# A minibinder interface on a DUF1934 domain-containing protein

## The target surface

The binder covers a surface of a DUF1934 domain-containing protein formed mostly by strands and their connecting loops. On one side lies a stretch rich in aspartate and glutamate, with a short acidic helix nearby. On the other, leucine, isoleucine, valine and tyrosine side chains make a nonpolar patch. All structures and binding effects described here are computed, and none has been measured.

Target sequence: MKTEQENCTVAVRGIQRVEGDEDVVELVTGGRFTVHSGRWLIRYEESDDTGYGGCHTSLRFDPEKGQVILLRTGAVHSQLIVEEGKRHQCTYDTGCGTIILGVNGSRIAADLDEQGGTLEFHYSLDVNTALVSENDVYITVIPR

Starting design, a minibinder of 86 residues: MSKKNENVKAKASDSYIFNQLFRLKLKYLALQQKIKNGELSDEEVKEKLEEILEELYELEEIAKKNKSRYYKKIKALVKKVEQQLQ

Computed backbone of the complex, before any changes:
């Protein structure tokens, strides 16, 4: 049988700051946690409360690069490359047009093995180097 | 959470409103960049601004009904887009 099943519980705490306002989102949900060739995948479904209802979020963590690729698919499509100490230009489809976002990775820290653990990553977003948001993400993975 | 629960979920949370406002700010910034680069005609600019404004009016109404702490920020963006359409 070839079925992609949930194999973990994913606890997510996201903090987003925009123009002096701060929003905190917490989500505990079923998800999928795998590793392949030293690179980790964490996948979960977003909730309606986050504003990303109808989306799946995939996090691909590469500890050698110090890089997390944050992919959202479904109702919203975006791919952000968060790399410690580097700025990546990423396209973001707003549904009415595309914007190029600067994704400035700062700290990425992880304590992961095949029994789960933690991943945290921090980044800011800019448009033409003008700051539009700051983000802190904390992930805990508990296998089932 | 099922698809139906996404559509009939409780009244909009502040986090939902926050994220929708951020999305609309990005749409607005994307449009301003295209205008600056000369990629759009005057009619296209007007059409895109009206589209953003329509979405903003919808969000403003949701924010008002839910007494969102972001209501004031939404109204500020509405005003900015309206002034550009003048």
């Amino acid at each position: 049988m070839k079925t992609e099943q949930e194999n973990c519980t994913v606890a997510v705490r996201g903090i987003q700051r925009v123009e002096g306002d701060e929003d905190v989102v917490e989500l505990v949900t079923g998800g999928r946690f795998t590793v392949h060739s030293g690179r980790w995948l964490i996948r979960y479904e977003e909730s309606d409360d986050t504003g990303y209802g109808g989306c799946h979020t995939s996090l691909r963590f590469d500890p050698e690069k110090g890089q997390v690729i944050l992919l959202r698919t479904g109702a919203v499509h975006s791919q952000l490359i968060v790399e410690e100490g580097k700025r990546h230009q990423c396209t973001y489809d707003t549904g009415c047009g595309t914007i190029i976002l600067g994704v400035n990775g700062s700290r990425i820290a992880a304590d992961l093995d095949e029994q789960g653990g933690t991943l945290e990553f921090h980044y800011s977003l800019d448009v033409n180097t003008a700051l539009v948001s700051e983000n802190d993400v904390y992930i805990t993975v508990i296998p089932r | 959470m099922s698809k139906k629960n996404e559509n009939v979920k409780a009244k909009a949370s502040d986090s939902y409103i926050f994220n929708q406002l951020f999305r609309l700010k990005l749409k607005y910034l994307a449009l301003q960049q295209k205008i600056k680069n000369g990629e759009l005609s005057d009619e296209e600019v007007k059409e895109k601004l009206e589209e953003i404004l329509e979405e903003l009016y919808e969000l403003e109404e949701i924010a008002k009904k839910n007494k969102s702490r972001y209501y004031k920020k939404i109204k500020a963006l509405v005003k900015k887009v309206e002034q550009q359409l003048q």

The binder lays its first helix across this surface, while its third helix and the loop preceding it face the acidic stretch. Every substitution is in the binder, and each mutant is built from, and compared with, the best design so far.

## The first helix and its flanks

The mutant combining L31V and K73R is predicted to improve binding. Arg73, in the third helix, keeps the lysine's hydrogen bond to the backbone of target Glu19 and its salt bridge to Asp21, and adds a salt bridge to Glu19. Its broad guanidinium group suits neighbouring carboxylates. Val31 grazes target Cys96, whereas the leucine makes no lasting contact. Their separate contributions are unclear, and both are carried forward.

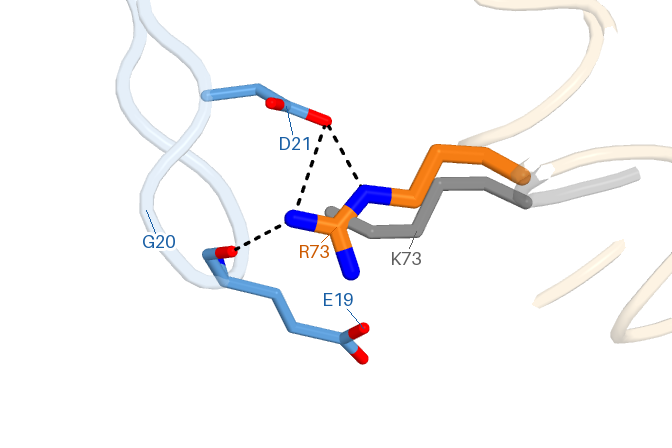
K73R beside target Glu19, Gly20 and Asp21, with the old side chain gray, the new one orange and the target's residues blue. Each close-up shows one of several predicted models, with close polar atoms joined by dashes; a bond that most other predictions lack is treated as absent in the text.

With D14N and Y16I, early in the first helix, predicted affinity decreases. Position 14 only brushes target Asp23 before and after. Ile16 rests against target Asp48, where the tyrosine makes glancing contact, and binder Leu26 loses target Ile99. A branched nonpolar side chain may suit this acidic spot poorly, although either substitution could be responsible. Neither is kept.

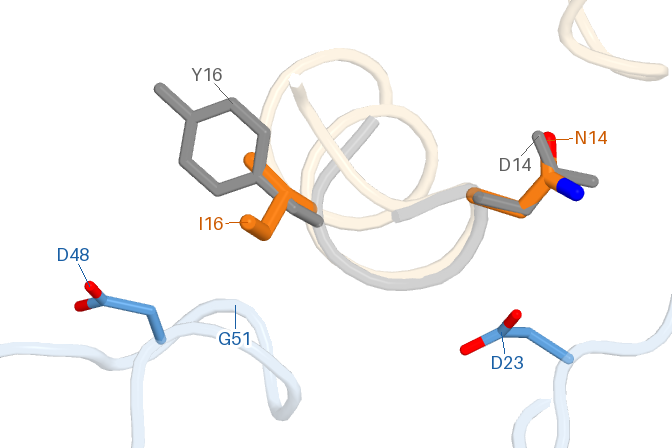
Y16I and D14N near target Asp23, Asp48 and Gly51.

L29I, further along the same helix, is expected to help. The leucine skims target Ile99, Val127 and Val132, while the isoleucine settles against Val127. Although binder Ile52 loses contact with target Cys96, branching closer to the backbone seems to fit the nonpolar patch better. Ile29 is retained.

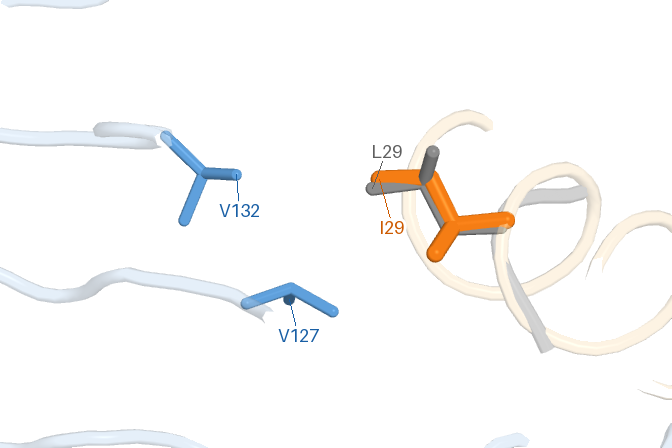
L29I beside target Val127 and Val132.

Together, R23A and L26V are predicted to impair binding severely. Beforehand, binder Leu26 lies against target Tyr92 and Ile99, and Arg23 lightly touches Val76 and Tyr92. The mutant cannot be placed reliably on the target, so its contacts cannot be read. Shortening both side chains may leave the nonpolar surface underfilled, and the pair is discarded.

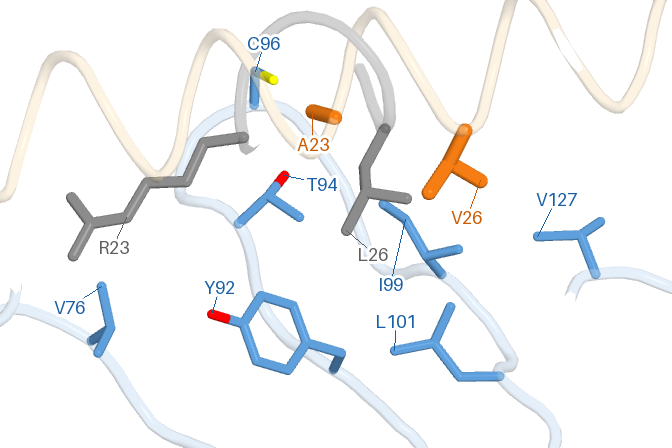
L26V and R23A with target Val76, Tyr92, Thr94, Cys96, Ile99, Leu101 and Val127.

The mutant carrying D14E and Y16A is expected to be a stronger binder. Position 14 remains marginal to target Asp23. Alanine gives up the tyrosine's packing against target Gly51 and merely skirts Asp48 to Gly51, yet binder Ser13, Ser15 and Arg23 gain packing with target Asp49, Val25 and Val76, respectively. A small residue at 16, unlike tyrosine or isoleucine, may let the helix sit closer. Both substitutions join the best design so far.

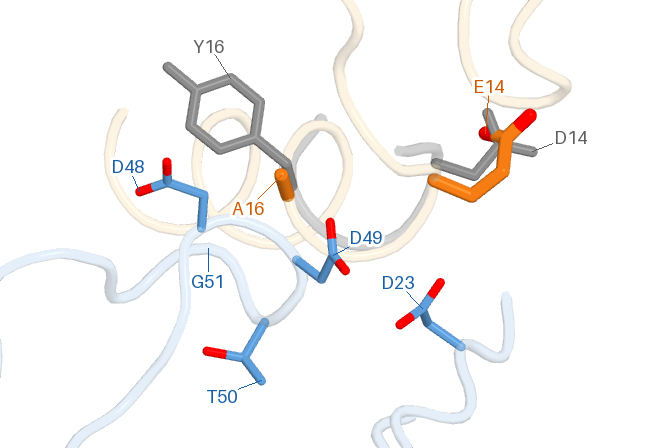
Y16A and D14E near target Asp23, Asp48, Asp49, Thr50 and Gly51.

## The third helix and the far end of the first

Q33M with R69K leaves predicted affinity essentially unchanged. Like the glutamine, Met33 has only slight contact around target Ile99, Val127 and Asn128. In the binder's loop, Lys69 forfeits the arginine's salt bridge to target Asp23 and just reaches Glu22. That bridge appears dispensable, unless the methionine offsets its loss. The mutant is not adopted.

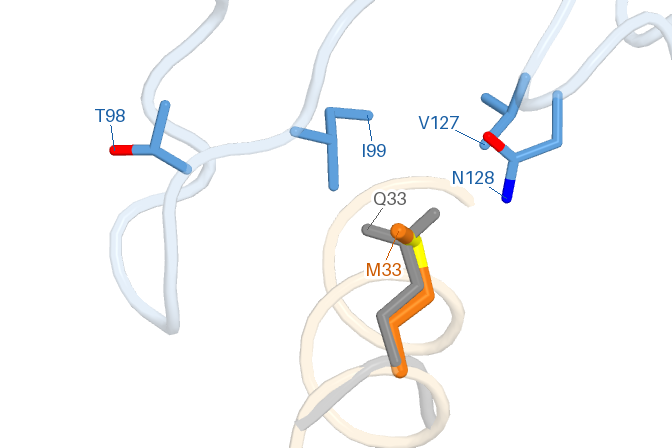
Q33M near target Thr98, Ile99, Val127 and Asn128.

K34R and Y70D together are expected neither to help nor to hurt. Arg34 turns the lysine's passing contact into a hydrogen bond with the backbone of target Cys96. Asp70 loses the tyrosine's packing against target Asp21 and Asp23 and its hydrogen bonds to Glu22 and Asp23. Either Tyr70 matters less than its contacts suggest or Arg34 compensates. Neither substitution is kept.

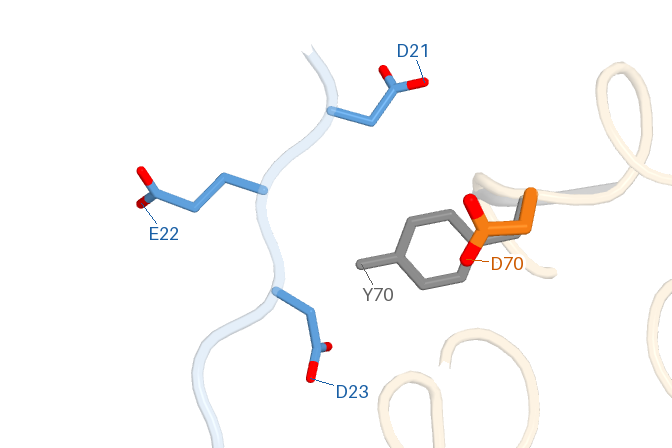
Y70D beside target Asp21, Glu22 and Asp23.

The reversion R73K makes little difference to predicted binding. Lysine preserves the hydrogen bond to the backbone of target Glu19 and the salt bridge to Asp21, though it packs less against the latter. Either positive side chain seems adequate here, which cautions against crediting the first mutant's gain to arginine alone. Arg73 stays.

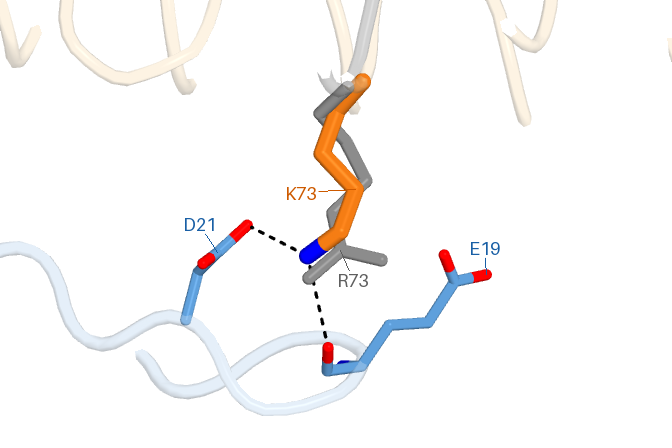
R73K beside target Glu19 and Asp21.

## The target-facing side of the first helix and its neighbours

F18N is expected to hurt. The binder's phenylalanine spreads across target Gln16, Val18, Asp21 and Asp23, whereas asparagine hydrogen bonds to Gln16 and packs only against Asp23. Binder Phe22 also loses target Val18, and binder Lys25 its salt bridge to Glu19. A new polar contact apparently cannot replace the ring's broad surface, and Phe18 is retained.

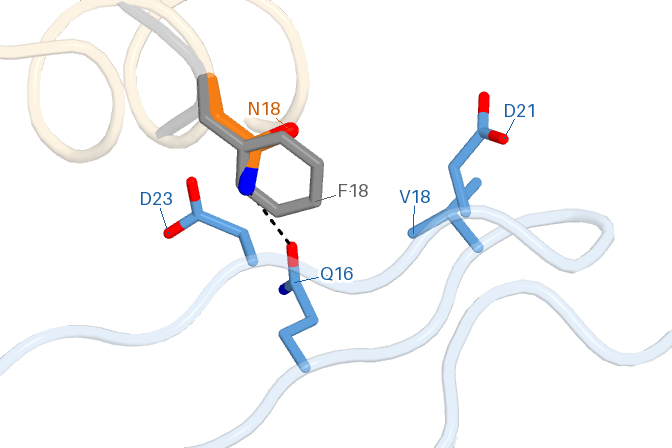
F18N among target Gln16, Val18, Asp21 and Asp23.

With F18G, predicted affinity falls sharply. Glycine holds none of the ring's contacts, and binder Tyr70 loses its packing with target Asp21 and its hydrogen bond to Glu22. The likely cause is an empty space at the interface, perhaps compounded by glycine's tendency to destabilize helices. It too is set aside.

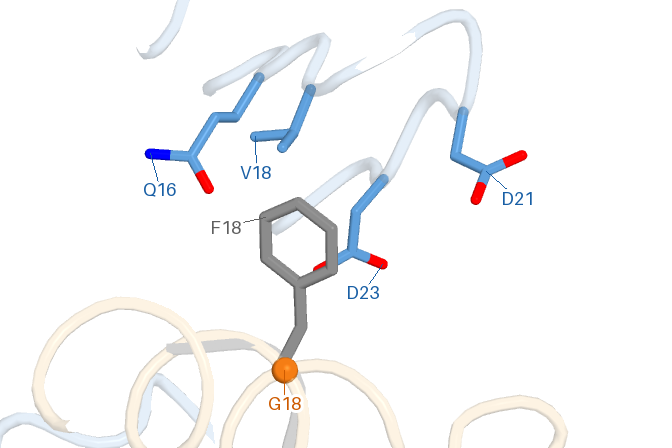
F18G with target Gln16, Val18, Asp21 and Asp23.

Combining F22L and K27S is expected to give a much weaker binder. Phe22 reaches target Val18, Leu125, Val132 and Ser133, but leucine keeps only Val18. Ser27 stays against target Cys96 and trades the lysine's packing on Thr94 for a hydrogen bond, while binder Arg23 shifts from target Gly51 and Val76 to Thr94. Lost nonpolar coverage is a plausible cause, although the substitutions are not separated. Both are dropped.

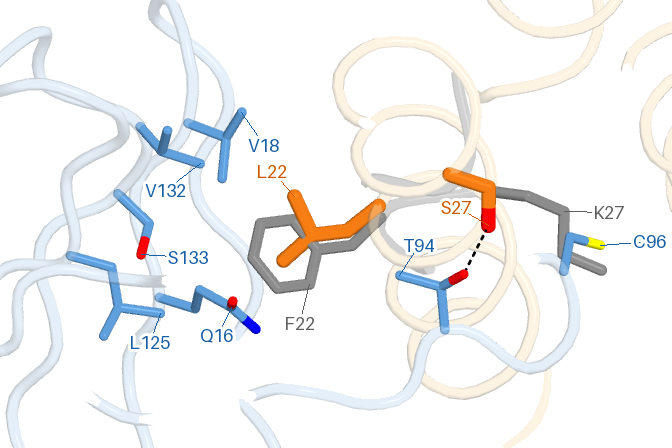
F22L and K27S with target Gln16, Val18, Thr94, Cys96, Leu125, Val132 and Ser133.

The pair A30Q and Y70N is predicted to impair binding greatly. Ala30 fits against target Thr94 and Gly97; glutamine instead hydrogen bonds to the backbone of Thr98, and binder Leu26 loses target Ile99. Asn70 keeps none of the tyrosine's contacts. Because the earlier mutant lacking Tyr70 holds its ground, crowding at position 30 is a reasonable but unproven suspect. The pair is not carried forward.

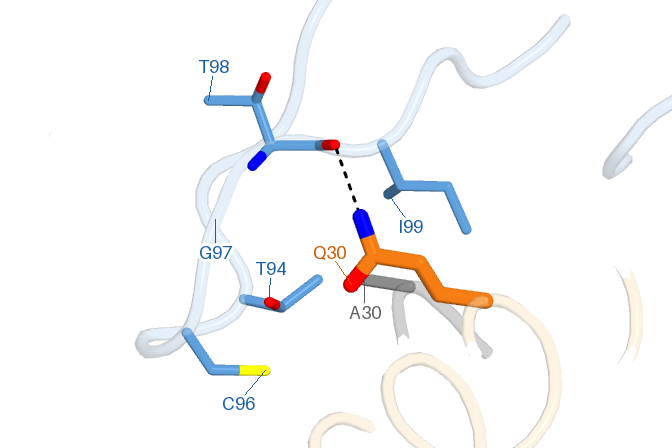
A30Q near target Thr94, Cys96, Gly97, Thr98 and Ile99.

E51Q, in the second helix, has no appreciable predicted effect. Glutamate and glutamine both just graze target Cys96, although binder Ile52 now packs against that cysteine. Charge seems unimportant at this peripheral position, and Glu51 remains.

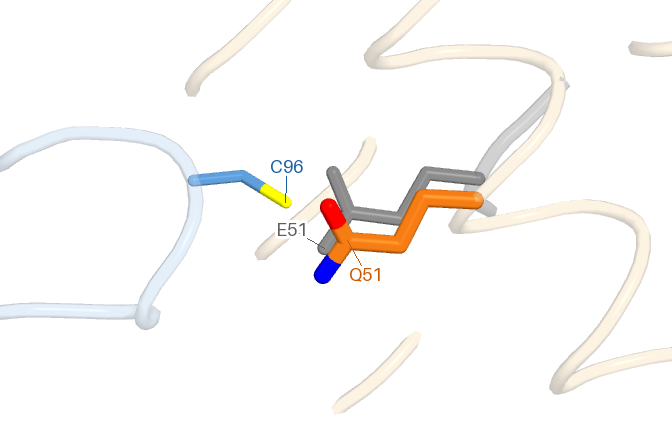
E51Q near target Cys96.

For N19F with Y70A, predicted affinity decreases steeply. Asn19 hydrogen bonds to the backbone of target Thr50 and lies against Tyr52. Phenylalanine contacts Gly51 and Tyr52 but cannot form that bond, and Ala70 does not engage the target. Binder Phe18 and Phe22 both lose target Val18, suggesting that the added ring displaces the helix, though the loss of Tyr70 may contribute. Neither is retained.

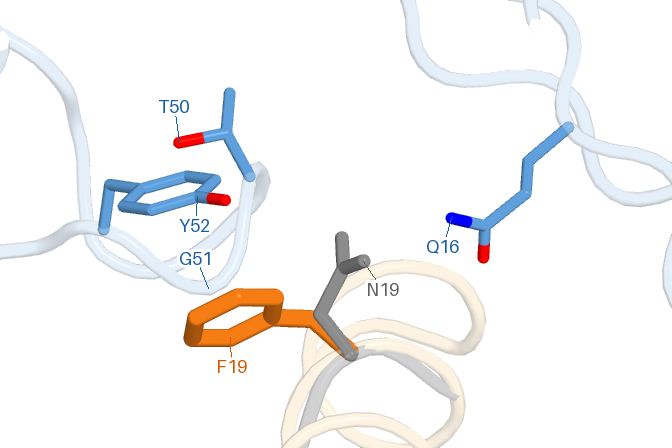
N19F near target Gln16, Thr50, Gly51 and Tyr52.

F18A together with V31L is expected to hurt. Of the phenylalanine's partners, alanine keeps only target Asp23, while position 31 brushes target Cys96 as either residue. Binder Ile29 also loses target Val127. The result agrees with the other small residues at 18, although the leucine's share is unknown. Phe18 and Val31 stay.

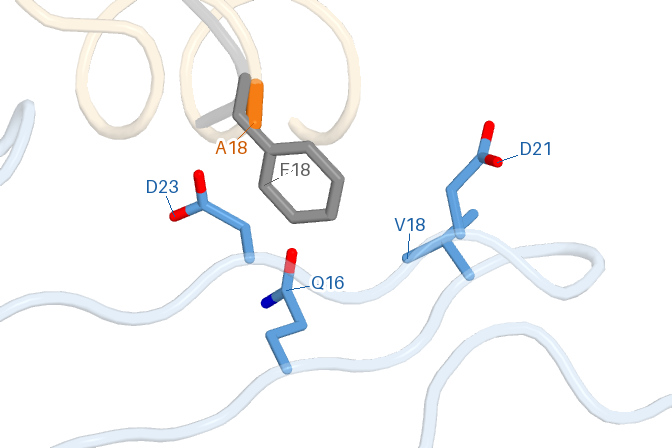
F18A among target Gln16, Val18, Asp21 and Asp23.

F18Y is expected to yield a far weaker binder. Tyrosine still meets target Gln16, Val18 and Asp23 but loses Asp21, while binder Phe22 and Tyr70 lose packing with target Val18 and Asp23, respectively. These modest changes do not fully explain so large an effect. The site may have no room for the hydroxyl, and phenylalanine is kept.

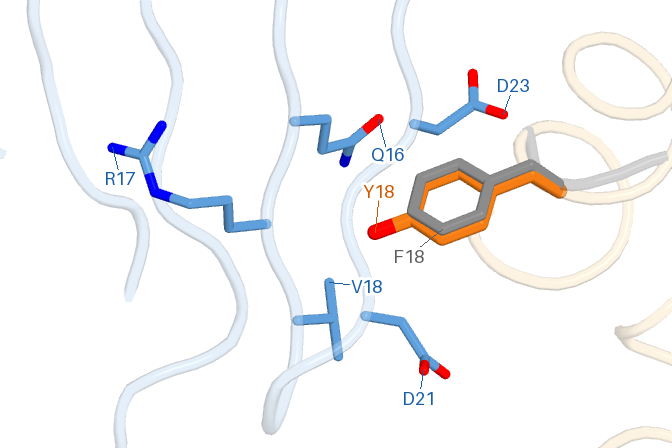
F18Y among target Gln16, Arg17, Val18, Asp21 and Asp23.

## The start of the first helix

S13A with N19S is predicted to impair binding. Binder Ser13, in the loop before the helix, and Asn19 hydrogen bond to the backbones of target Asp49 and Thr50, respectively. Both bonds disappear: Ala13 disengages, and Ser19 rests against target Gly51. Binder Lys11 gains a salt bridge to target Asp23, but binder Ser15 loses target Val24 and Val25. The original polar pair probably positions this end of the helix, and it is preserved.

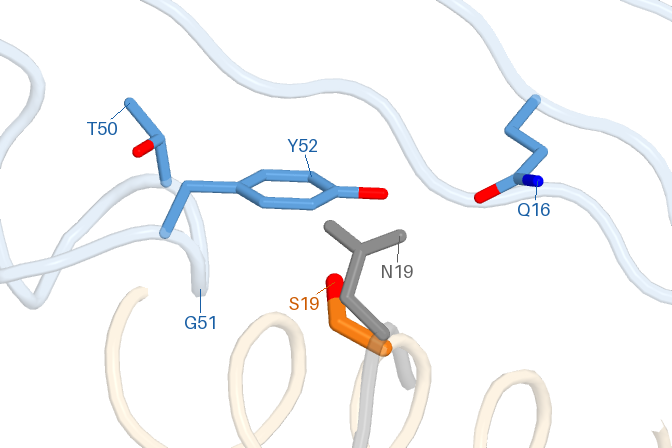
N19S near target Gln16, Thr50, Gly51 and Tyr52.

Reverting position 14 with E14D leaves predicted binding about the same. Both acids make only faint contact with target Asp23. This points to Y16A as the main source of the earlier gain from D14E and Y16A. Glu14 is left in place.

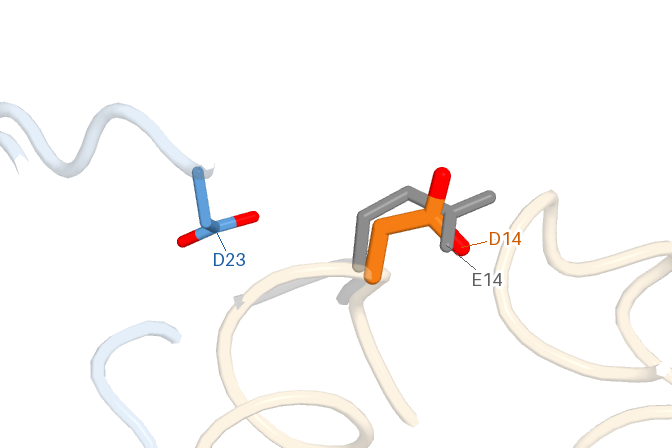
E14D near target Asp23.

## The complete interface

The best design overall carries D14E, Y16A, L29I, L31V and K73R. It is expected to be a much stronger binder than the starting design, and its interface is modelled with confidence.

Final design: MSKKNENVKAKASESAIFNQLFRLKLKYIAVQQKIKNGELSDEEVKEKLEEILEELYELEEIAKKNKSRYYKRIKALVKKVEQQLQ

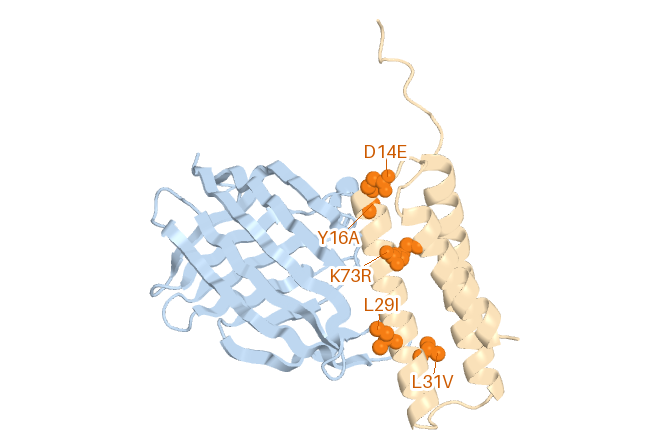
The whole final complex, with the target pale blue, the binder pale orange and the side chains that differ from the start shown as orange spheres.

The predictions favor a first helix with closely fitted nonpolar side chains. The clearest preference is for binder Phe18 over target Gln16, Val18, Asp21 and Asp23, where smaller residues and tyrosine all fare worse. Binder Ile29 is preferred to leucine against target Val127. Paired substitutions also support, less directly, binder Phe22 against target Val18, Leu125 and Val132, and binder Leu26 against target Tyr92 and Ile99, flanked by the long side chains of Arg23 and Lys27.

Around these, the predictions favor alanine at binder positions 16 and 30, and hydrogen bonds from binder Ser13 and Asn19 to the backbone of target Asp49 and Thr50. Arginine or lysine at binder position 73 suits target Glu19 and Asp21, while positions 14 and 51 tolerate conservative changes. Binder Tyr70 is safest retained, though its own contribution is unresolved. The changes to avoid are shrinking the central nonpolar residues, adding bulk at binder positions 16, 19 or 30, and giving up broad packing for an isolated hydrogen bond.